Interviewer: The target is a snaclec A7-like protein from Asterias. Its site mixes greasy helical side chains and prolines with charged groups and backbone that can take hydrogen bonds. How does an 83-residue minibinder cover the first kind without stranding the second?

Designer: We can compare swaps one design at a time, each against the best so far, the parent. All the structures and binding effects here are computed, and none is measured.

Interviewer: The target sequence is: MAAMTGMGVDAECATPYCPPPWHGFEGNCYQFIDLQKSWLEAEKYCQMLSHPGKMVHLASIHSSKEDAFIGSLVKSLKHSKKTKADKGESYWIGYHDIGHESVHQWVDETAAVYCNWATGEPNNNPESENCVEKYKQYASQKWNDFDCNAKRQFVCKL

The starting binder is: QDENYELEQEDGSIWVIFKDGARVRYKPEDDGKYLLLVQLAPGQTVELPSGEILESQALLEFSSKEEALKNMEKFVEQIKEQQ

Predicted starting complex, target first:
């Protein structure tokens, strides 16, 4: 597989440059945001990071490799800030079924070709559980649908 | 040009972006509010209008263009002092 790297100006390197504080993986850049926001507020925050021609959204995930990378990034950057009462510290990703009951989609409108639901998810209970979080605490970091108004940390993708 | 540069966008946004990754964005909103995004490089701090010390990032909202731009200037100056 041809690797895309941002290591130089060589024409054979196709990995985009990710300036600090962004972290690169396979052609995209990611940033973990250590703020507590509702899903919509988190998406607005990510969009505020956009530059002309470089739209930023809550992270979409299209493979187990990308899923694992995001999980590793969050674990390496999340500093246990005290709210240790959190049962299964979670963070928002860009998956949701707002306006399309039980039909989940990525907020960045990329194809929904991969998922990593926790056992029994999504359950869509109660009605406002239209937004998707990843569980941070477990190695698998499975996905859960949850109340979009809940405050969570989140990952932005460029 | 040295440690930072400015960028203006058609939506009225003004960015100041630092070489170390710190950045500040002013953005006027259609609803008459004005947003300031602040992201600091590791180890940097700025004083928020509340008097609290910010160590990471924030998205602030103002109802006054003048106040938003004044705070943007303060944040930029504080970050410059930590370059």
């Amino acid at each position: 597989m041809a690797a895309m790297t941002g290591m130089g100006v060589d024409a054979e390197c196709a990995t985009p440059y990710c300036p600090p504080p962004w972290h690169g993986f396979e052609g995209n850049c990611y940033q973990f945001i250590d703020l507590q926001k509702s899903w919509l507020e988190a998406e607005k925050y990510c969009q505020m990071l956009s530059h002309p021609g470089k739209m930023v959204h809550l992270a979409s995930i299209h493979s187990s490799k990308e899923d694992a990378f995001i999980g590793s990034l969050v674990k390496s950057l999340k500093h246990s800030k005290k709210t240790k009462a959190d049962k299964g510290e979670s963070y928002w990703i860009g998956y949701h079924d707002i306006g399309h009951e039980s039909v989940h989609q990525w907020v960045d409108e990329t194809a929904a070709v991969y998922c990593n639901w926790a056992t029994g998810e999504p359950n869509n209970n109660p009605e406002s559980e239209n937004c998707v979080e990843k569980y941070k605490q477990y190695a698998s970091q499975k996905w859960n649908d949850f109340d979009c108004n809940a405050k969570r940390q989140f990952v932005c993708k460029l | 040009q040295d440690e930072n540069y400015e960028l203006e966008q058609e939506d009225g946004s003004i960015w100041v972006i630092f070489k170390d990754g710190a950045r500040v964005r002013y953005k006027p909103e259609d609803d008459g509010k004005y947003l300031l995004l602040v992201q600091l490089a590791p180890g940097q701090t700025v004083e928020l209008p509340s008097g609290e010390i910010l160590e990471s990032q924030a998205l602030l909202e103002f109802s006054s263009k003048e106040e938003a731009l004044k705070n943007m200037e303060k944040f930029v100056e504080q970050i410059k002092e930590q370059q």

Does binding survive Glu8Trp with Asp20Ile intact?

Designer: Yes, and it's predicted to improve. Binder Glu8, on strand 1, has no lasting contact, whereas Trp8 lies against target Pro52, a natural partner for an aromatic ring. Loop position 20 only grazes target Pro20 either way. Binder Trp15 shifts from target Leu49 to Pro52 and the Ser50 backbone, while binder Arg23 moves its backbone hydrogen bond from target Pro20 to Leu49. Neither swap can take sole credit, and both enter the parent.

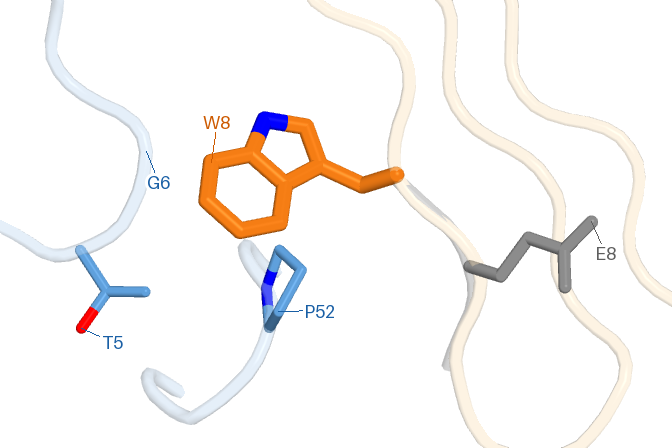
Glu8Trp near target Pro52, with the old binder overlaid on the new pose, the old side chain gray, the new one orange and target residues blue. These views use one predicted model apiece and draw its polar contacts as dashes; the text counts only contacts that most of the models share.

Interviewer: What's Gln57Leu likely to do to binding?

Designer: Likely diminish it. On strand 7, binder Gln57 touches target Leu35 and Tyr45 and hydrogen-bonds to that tyrosine. Leucine adds contact with target Ile33 but cannot make the bond. Binder Glu29 also loses its salt bridge to target Lys44, and binder Leu37 loses Tyr45, so the cost may lie beyond position 57. The parent stays.

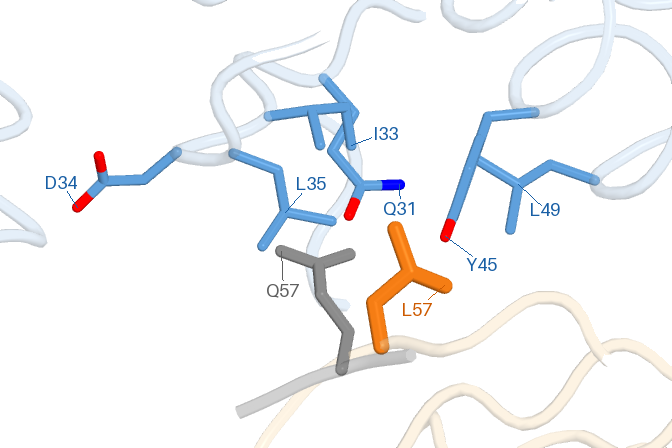
Gln57Leu beside target Ile33, Leu35 and Tyr45.

Interviewer: Before I put Lys19Val and Gly21Met on the order sheet, do they hurt binding?

Designer: Yes, predicted binding suffers badly, and no reliable complex emerges. Binder Lys19, in a loop, and Gly21, starting strand 3, only brush target Pro20, with the glycine also near Pro21. Such faint contacts don't explain it, though glycine may permit a turn that methionine strains.

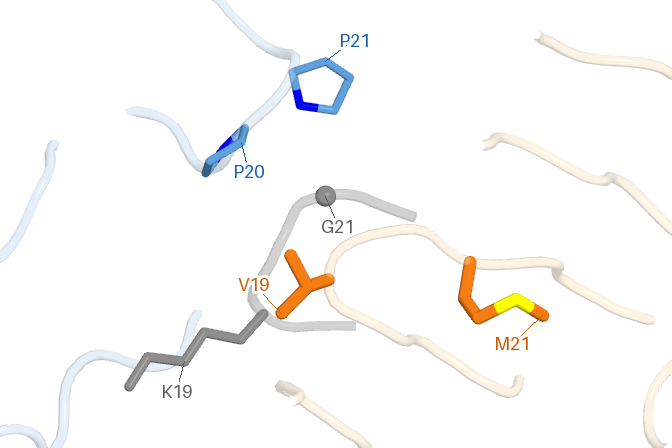
Lys19Val and Gly21Met laid onto the parent's pose near target Pro20 and Pro21.

Interviewer: After Arg25Gln, does the binder hold the target more or less avidly?

Designer: Far less avidly, the prediction says, with no trustworthy docking. Binder Arg25, on strand 3, rests on target Met48 and hydrogen-bonds to the backbone of Gln47 and Met48. Glutamine is shorter and neutral, and probably cannot replace a guanidinium group serving both carbonyls. This swap comes alone, so the loss belongs to it.

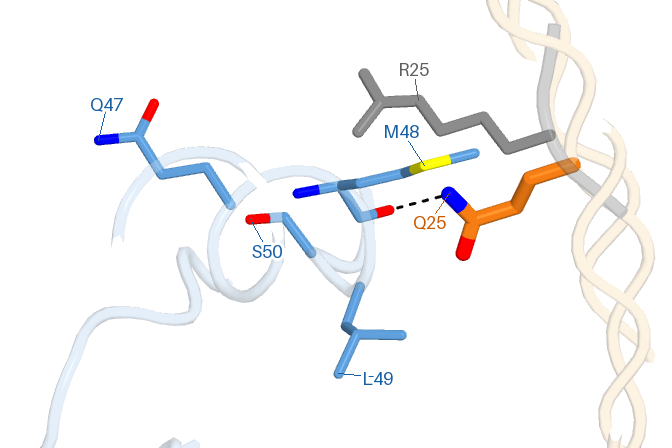
Arg25Gln beside target Gln47 and Met48.

Interviewer: Does Lys19Asp with Arg25Lys favour binding or disfavour it?

Designer: Strongly disfavours it in the model, leaving the pose uncertain. Lysine keeps the charge at binder position 25 but lacks arginine's broad, flat array of donors for the target backbone. That may be the trouble, although the charge reversal at binder position 19, near target Pro20, could contribute.

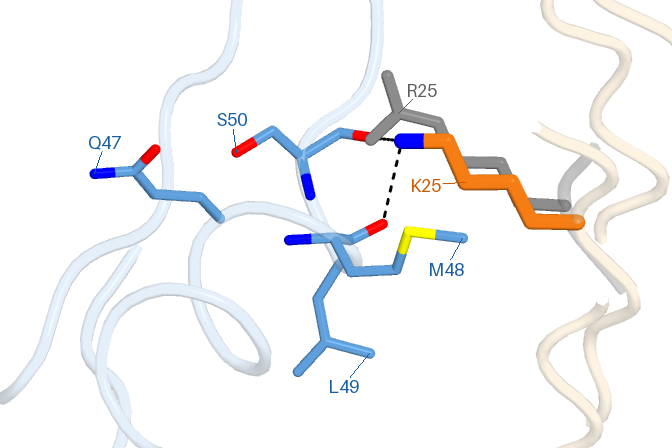
Arg25Lys beside target Gln47 and Met48.

Interviewer: Does binding come through Ile17Leu and Glu29Leu intact?

Designer: No, it's predicted to weaken greatly, with no dependable pose. Binder Ile17, on strand 2, meets target His51, and leucine branches differently. Leucine at position 29, on strand 3, cannot form the salt bridge to target Lys44. The lost charge pair is plausible as a cause, but isn't isolated.

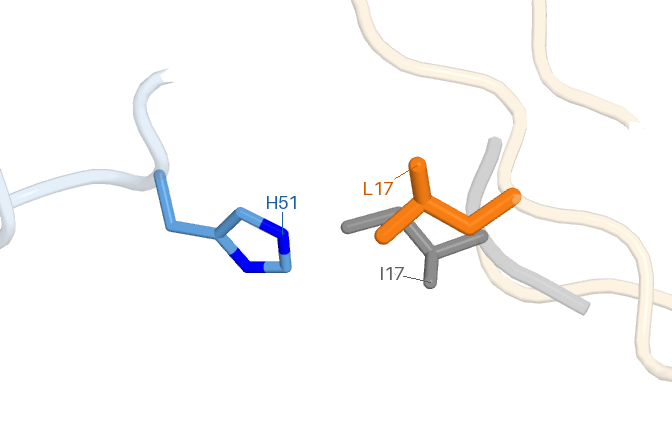
Ile17Leu beside target His51.

Interviewer: What are Leu35Ile and Gln57Tyr likely to do?

Designer: Likely diminish binding sharply, and the binder's placement becomes unclear. The binder's Leu35, on strand 4, touches target Met48, while its Gln57 sits against the target's own Leu35 and Tyr45. Isoleucine moves a branch toward the backbone and tyrosine adds a bulky ring, so either might spoil the fit.

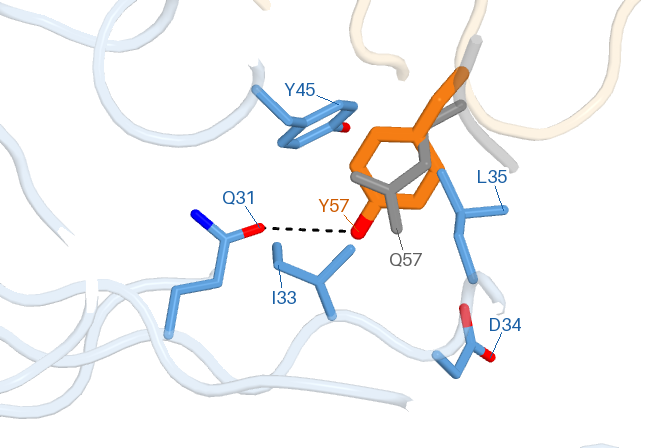
Gln57Tyr near target Ile33, Leu35 and Tyr45.

Interviewer: Would I hurt binding by ordering Arg25Pro with Gln57Arg?

Designer: Yes, severely by the prediction, which settles on no convincing complex. Proline cannot offer binder Arg25's hydrogen bonds to target Gln47 and Met48, and it tends to disrupt strands. Arginine at 57 also brings length and charge beside target Tyr45, so the blame can't be divided.

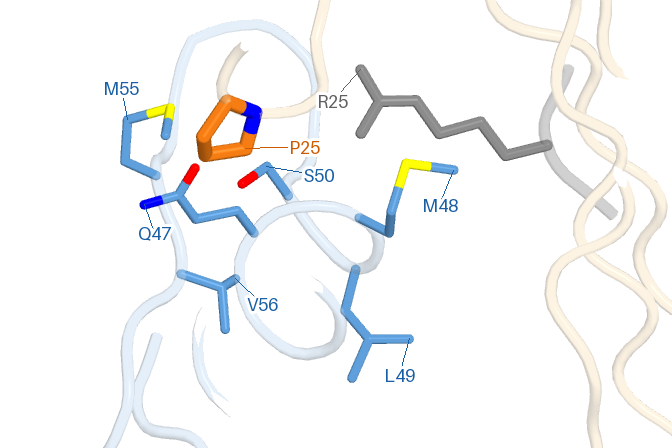
Arg25Pro laid onto the parent's pose near target Gln47 and Met48.

Interviewer: With Leu59Phe, is binding more or less avid?

Designer: Much less avid, the model suggests, and the pose is unresolved. Binder Leu59, on strand 7, nestles against target Tyr45 and Met48. Phenylalanine is hydrophobic too, but larger and flat, so I infer that shape matters here as well as greasiness.

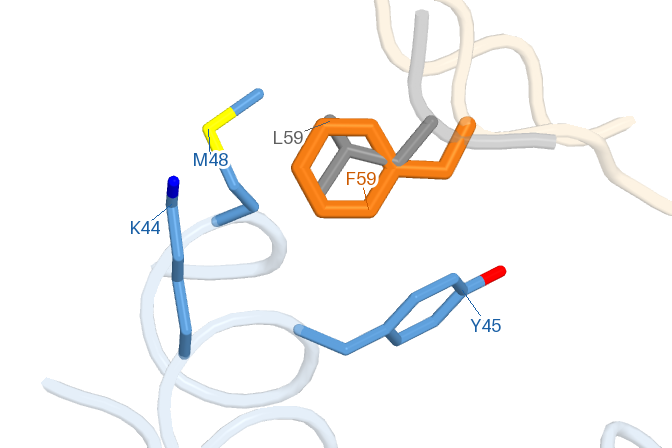
Leu59Phe beside target Lys44, Tyr45 and Met48.

Interviewer: Is Gln39Glu favourable or unfavourable?

Designer: Unfavourable, as computed. Binder Gln39, on strand 4, hydrogen-bonds to target Gln31. Glutamate merely skims target Pro21, Trp22, Gln31 and Leu49. It loses the amide's donor and puts a charge in largely nonpolar surroundings, which probably suits the spot poorly. Binder Glu29 again loses target Lys44, and binder Leu37 loses Tyr45.

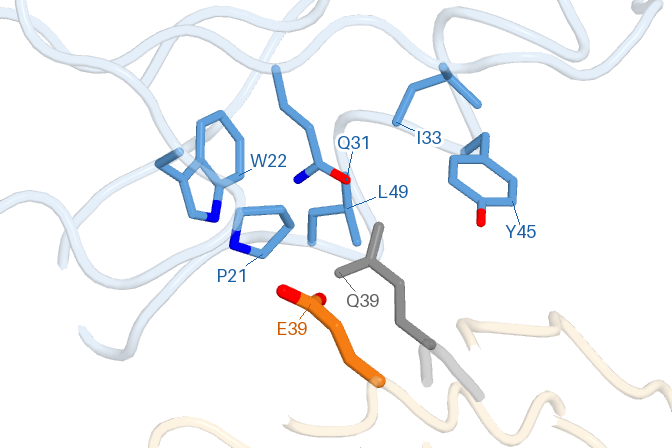
Gln39Glu among target Pro21, Trp22, Gln31 and Leu49.

Interviewer: Does binding survive Lys27Arg and Leu37Glu?

Designer: No, it's predicted to fall steeply, without a credible pose. Binder Lys27, on strand 3, lies along target Met48, and Leu37, on strand 4, covers target Tyr45, Met48 and Leu49. Burying a carboxylate there should be costly, so I suspect the glutamate, though the arginine isn't cleared.

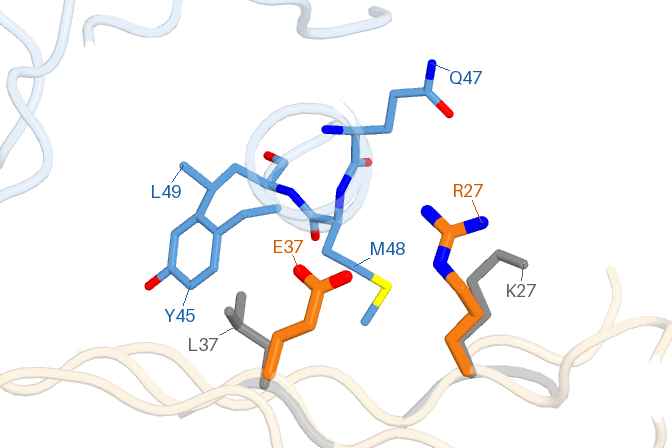
Lys27Arg and Leu37Glu laid onto the parent's pose near target Tyr45, Met48 and Leu49.

Interviewer: What should I expect from Arg23Lys with Leu59Lys?

Designer: Likely a large drop in binding, and no well-defined complex. Binder Arg23, on strand 3, donates a hydrogen bond to the target Leu49 backbone, which lysine may reach less well. Lys59 puts a charge where leucine meets target Tyr45 and Met48. Either could be responsible.

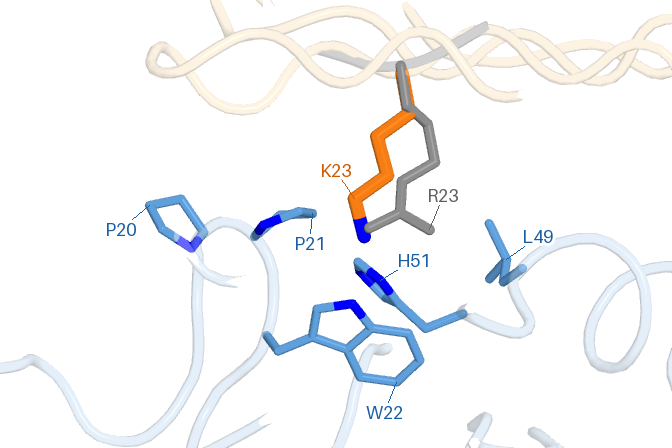
Arg23Lys laid onto the parent's pose near target Pro20, Leu49 and His51.

Interviewer: Before Ala58Glu goes on the order sheet, does it hurt binding?

Designer: No, it's actually predicted to help. Binder Ala58, on strand 7, makes only glancing contact with target Tyr45. Glutamate reaches target Lys37 and forms a salt bridge, while binder Gln57 gains contact with target Ile33. Giving a little-used position a complementary charge seems to pay, and Glu58 joins the parent.

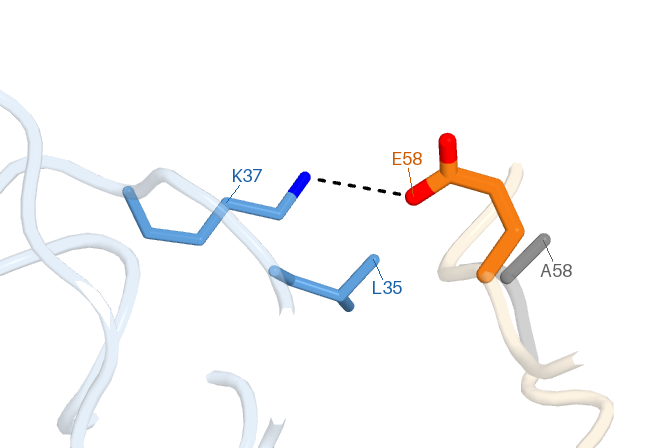
Ala58Glu beside target Leu35 and Lys37.

Interviewer: After Glu29Arg and Gln57Arg, is the target held more or less avidly?

Designer: Far less avidly, it seems from the model. Binder Arg57 keeps contact with target Ile33, Leu35 and Tyr45, trading the tyrosine hydrogen bond for a salt bridge to target Asp34. Binder Arg29 loses the bridge to target Lys44 and finds no stable partner. Like charges may repel there, but in any case a new salt bridge doesn't guarantee a better design.

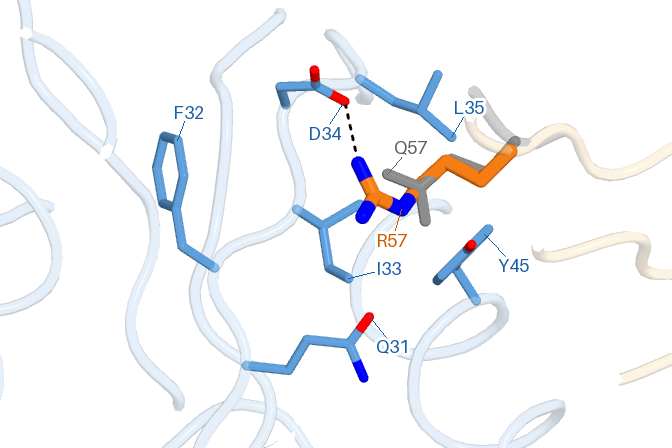
Gln57Arg near target Ile33, Asp34, Leu35 and Tyr45.

Interviewer: Do Leu35Asp and Leu37Val favour binding or disfavour it?

Designer: The prediction disfavours them heavily and can't place the binder reliably. Both binder leucines cover target Met48, and Leu37 also reaches Tyr45 and Leu49. Aspartate adds charge and valine shortens the reach, so together they probably strip the helix of its hydrophobic cover.

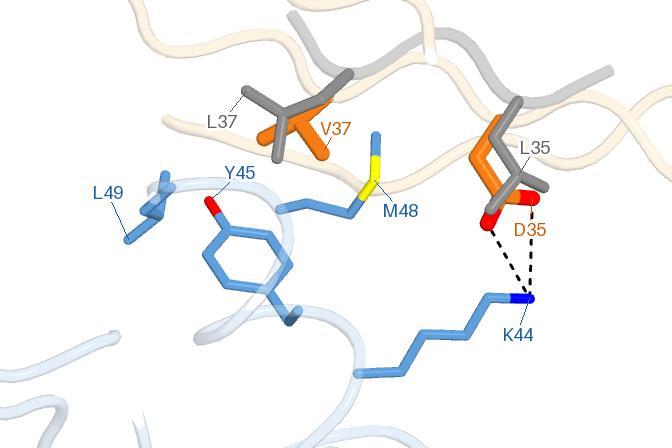
Leu35Asp and Leu37Val facing target Tyr45, Met48 and Leu49.

Interviewer: Does binding survive Gln57Lys with Asn71Thr intact?

Designer: Yes, and the computed binding improves. Binder Lys57 keeps only target Leu35, giving up Ile33 and Tyr45. Binder Gln39 now touches Tyr45 and hydrogen-bonds to it, and binder Leu59 gains target Lys44. So the tyrosine's bond to position 57 is dispensable, perhaps because Gln39 takes over. Position 71, in the binder's helix, has no persistent contact before or after, but an indirect effect is possible. Both swaps carry forward.

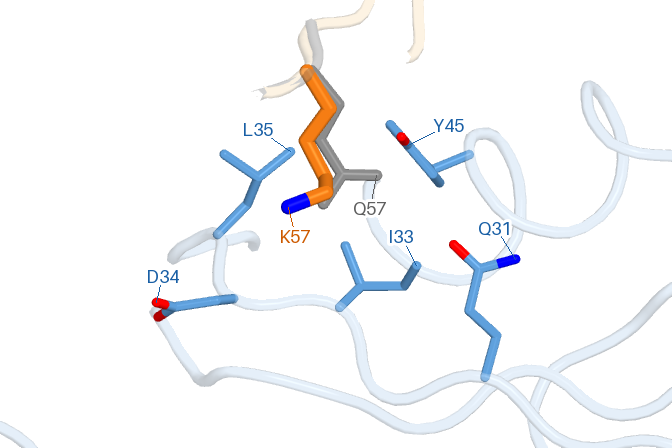
Gln57Lys near target Ile33, Leu35 and Tyr45.

Interviewer: What are Ile20Asp and Gln39Glu likely to do to binding?

Designer: Likely diminish it a great deal. Binder position 20 makes no lasting contact in either form. Glu39 keeps the hydrogen bond to target Tyr45 but loses the one to Gln31, along with its nonpolar contact with Tyr45 and Leu49. Binder Arg23 also lets go of the Leu49 backbone. This fits the earlier Gln39Glu result, though the parent differs and Asp20 may add to the cost. Neither swap is kept.

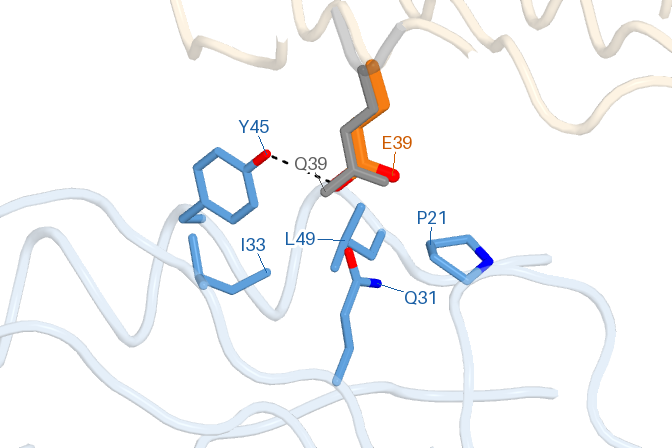
Gln39Glu near target Gln31, Tyr45 and Leu49.

Interviewer: Which design comes out best overall?

Designer: The one carrying Glu8Trp, Asp20Ile, Gln57Lys, Ala58Glu and Asn71Thr. Its predicted binding is far better than the start's, and its modelled interface is confident. In that model, target Pro52 meets binder Glu10 and Trp15, so Trp8's lasting role is unclear.

Its sequence is: QDENYELWQEDGSIWVIFKIGARVRYKPEDDGKYLLLVQLAPGQTVELPSGEILESKELLEFSSKEEALKTMEKFVEQIKEQQ

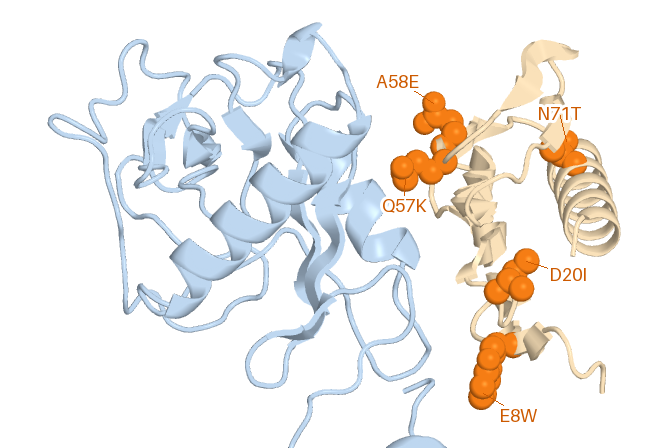
The whole final complex, with the target pale blue, the binder pale orange and side chains that differ from the start as orange spheres.

Interviewer: So what does this target want from a binder?

Designer: The predictions favour leucines at binder positions 35, 37 and 59, with Lys27 alongside, covering the target helix around Tyr45 and Met48. Binder Trp15 and Ile17 cover the target's His51 and Pro52 loop. For hydrogen bonds, they favour binder Arg25 and Arg23 against the target backbone from Gln47 to Leu49, and a neutral Gln39 between target Gln31 and Tyr45. Binder Glu29 and Glu58 pair with target Lys44 and Lys37, and the best design has lysine at 57 against target Leu35.

The clearest things to avoid, from single swaps, are glutamine at binder position 25, glutamate at 39, leucine at 57 and phenylalanine at 59. Paired swaps also caution, less directly, against charging the leucine patch, removing the acid at 29 or replacing Gly21.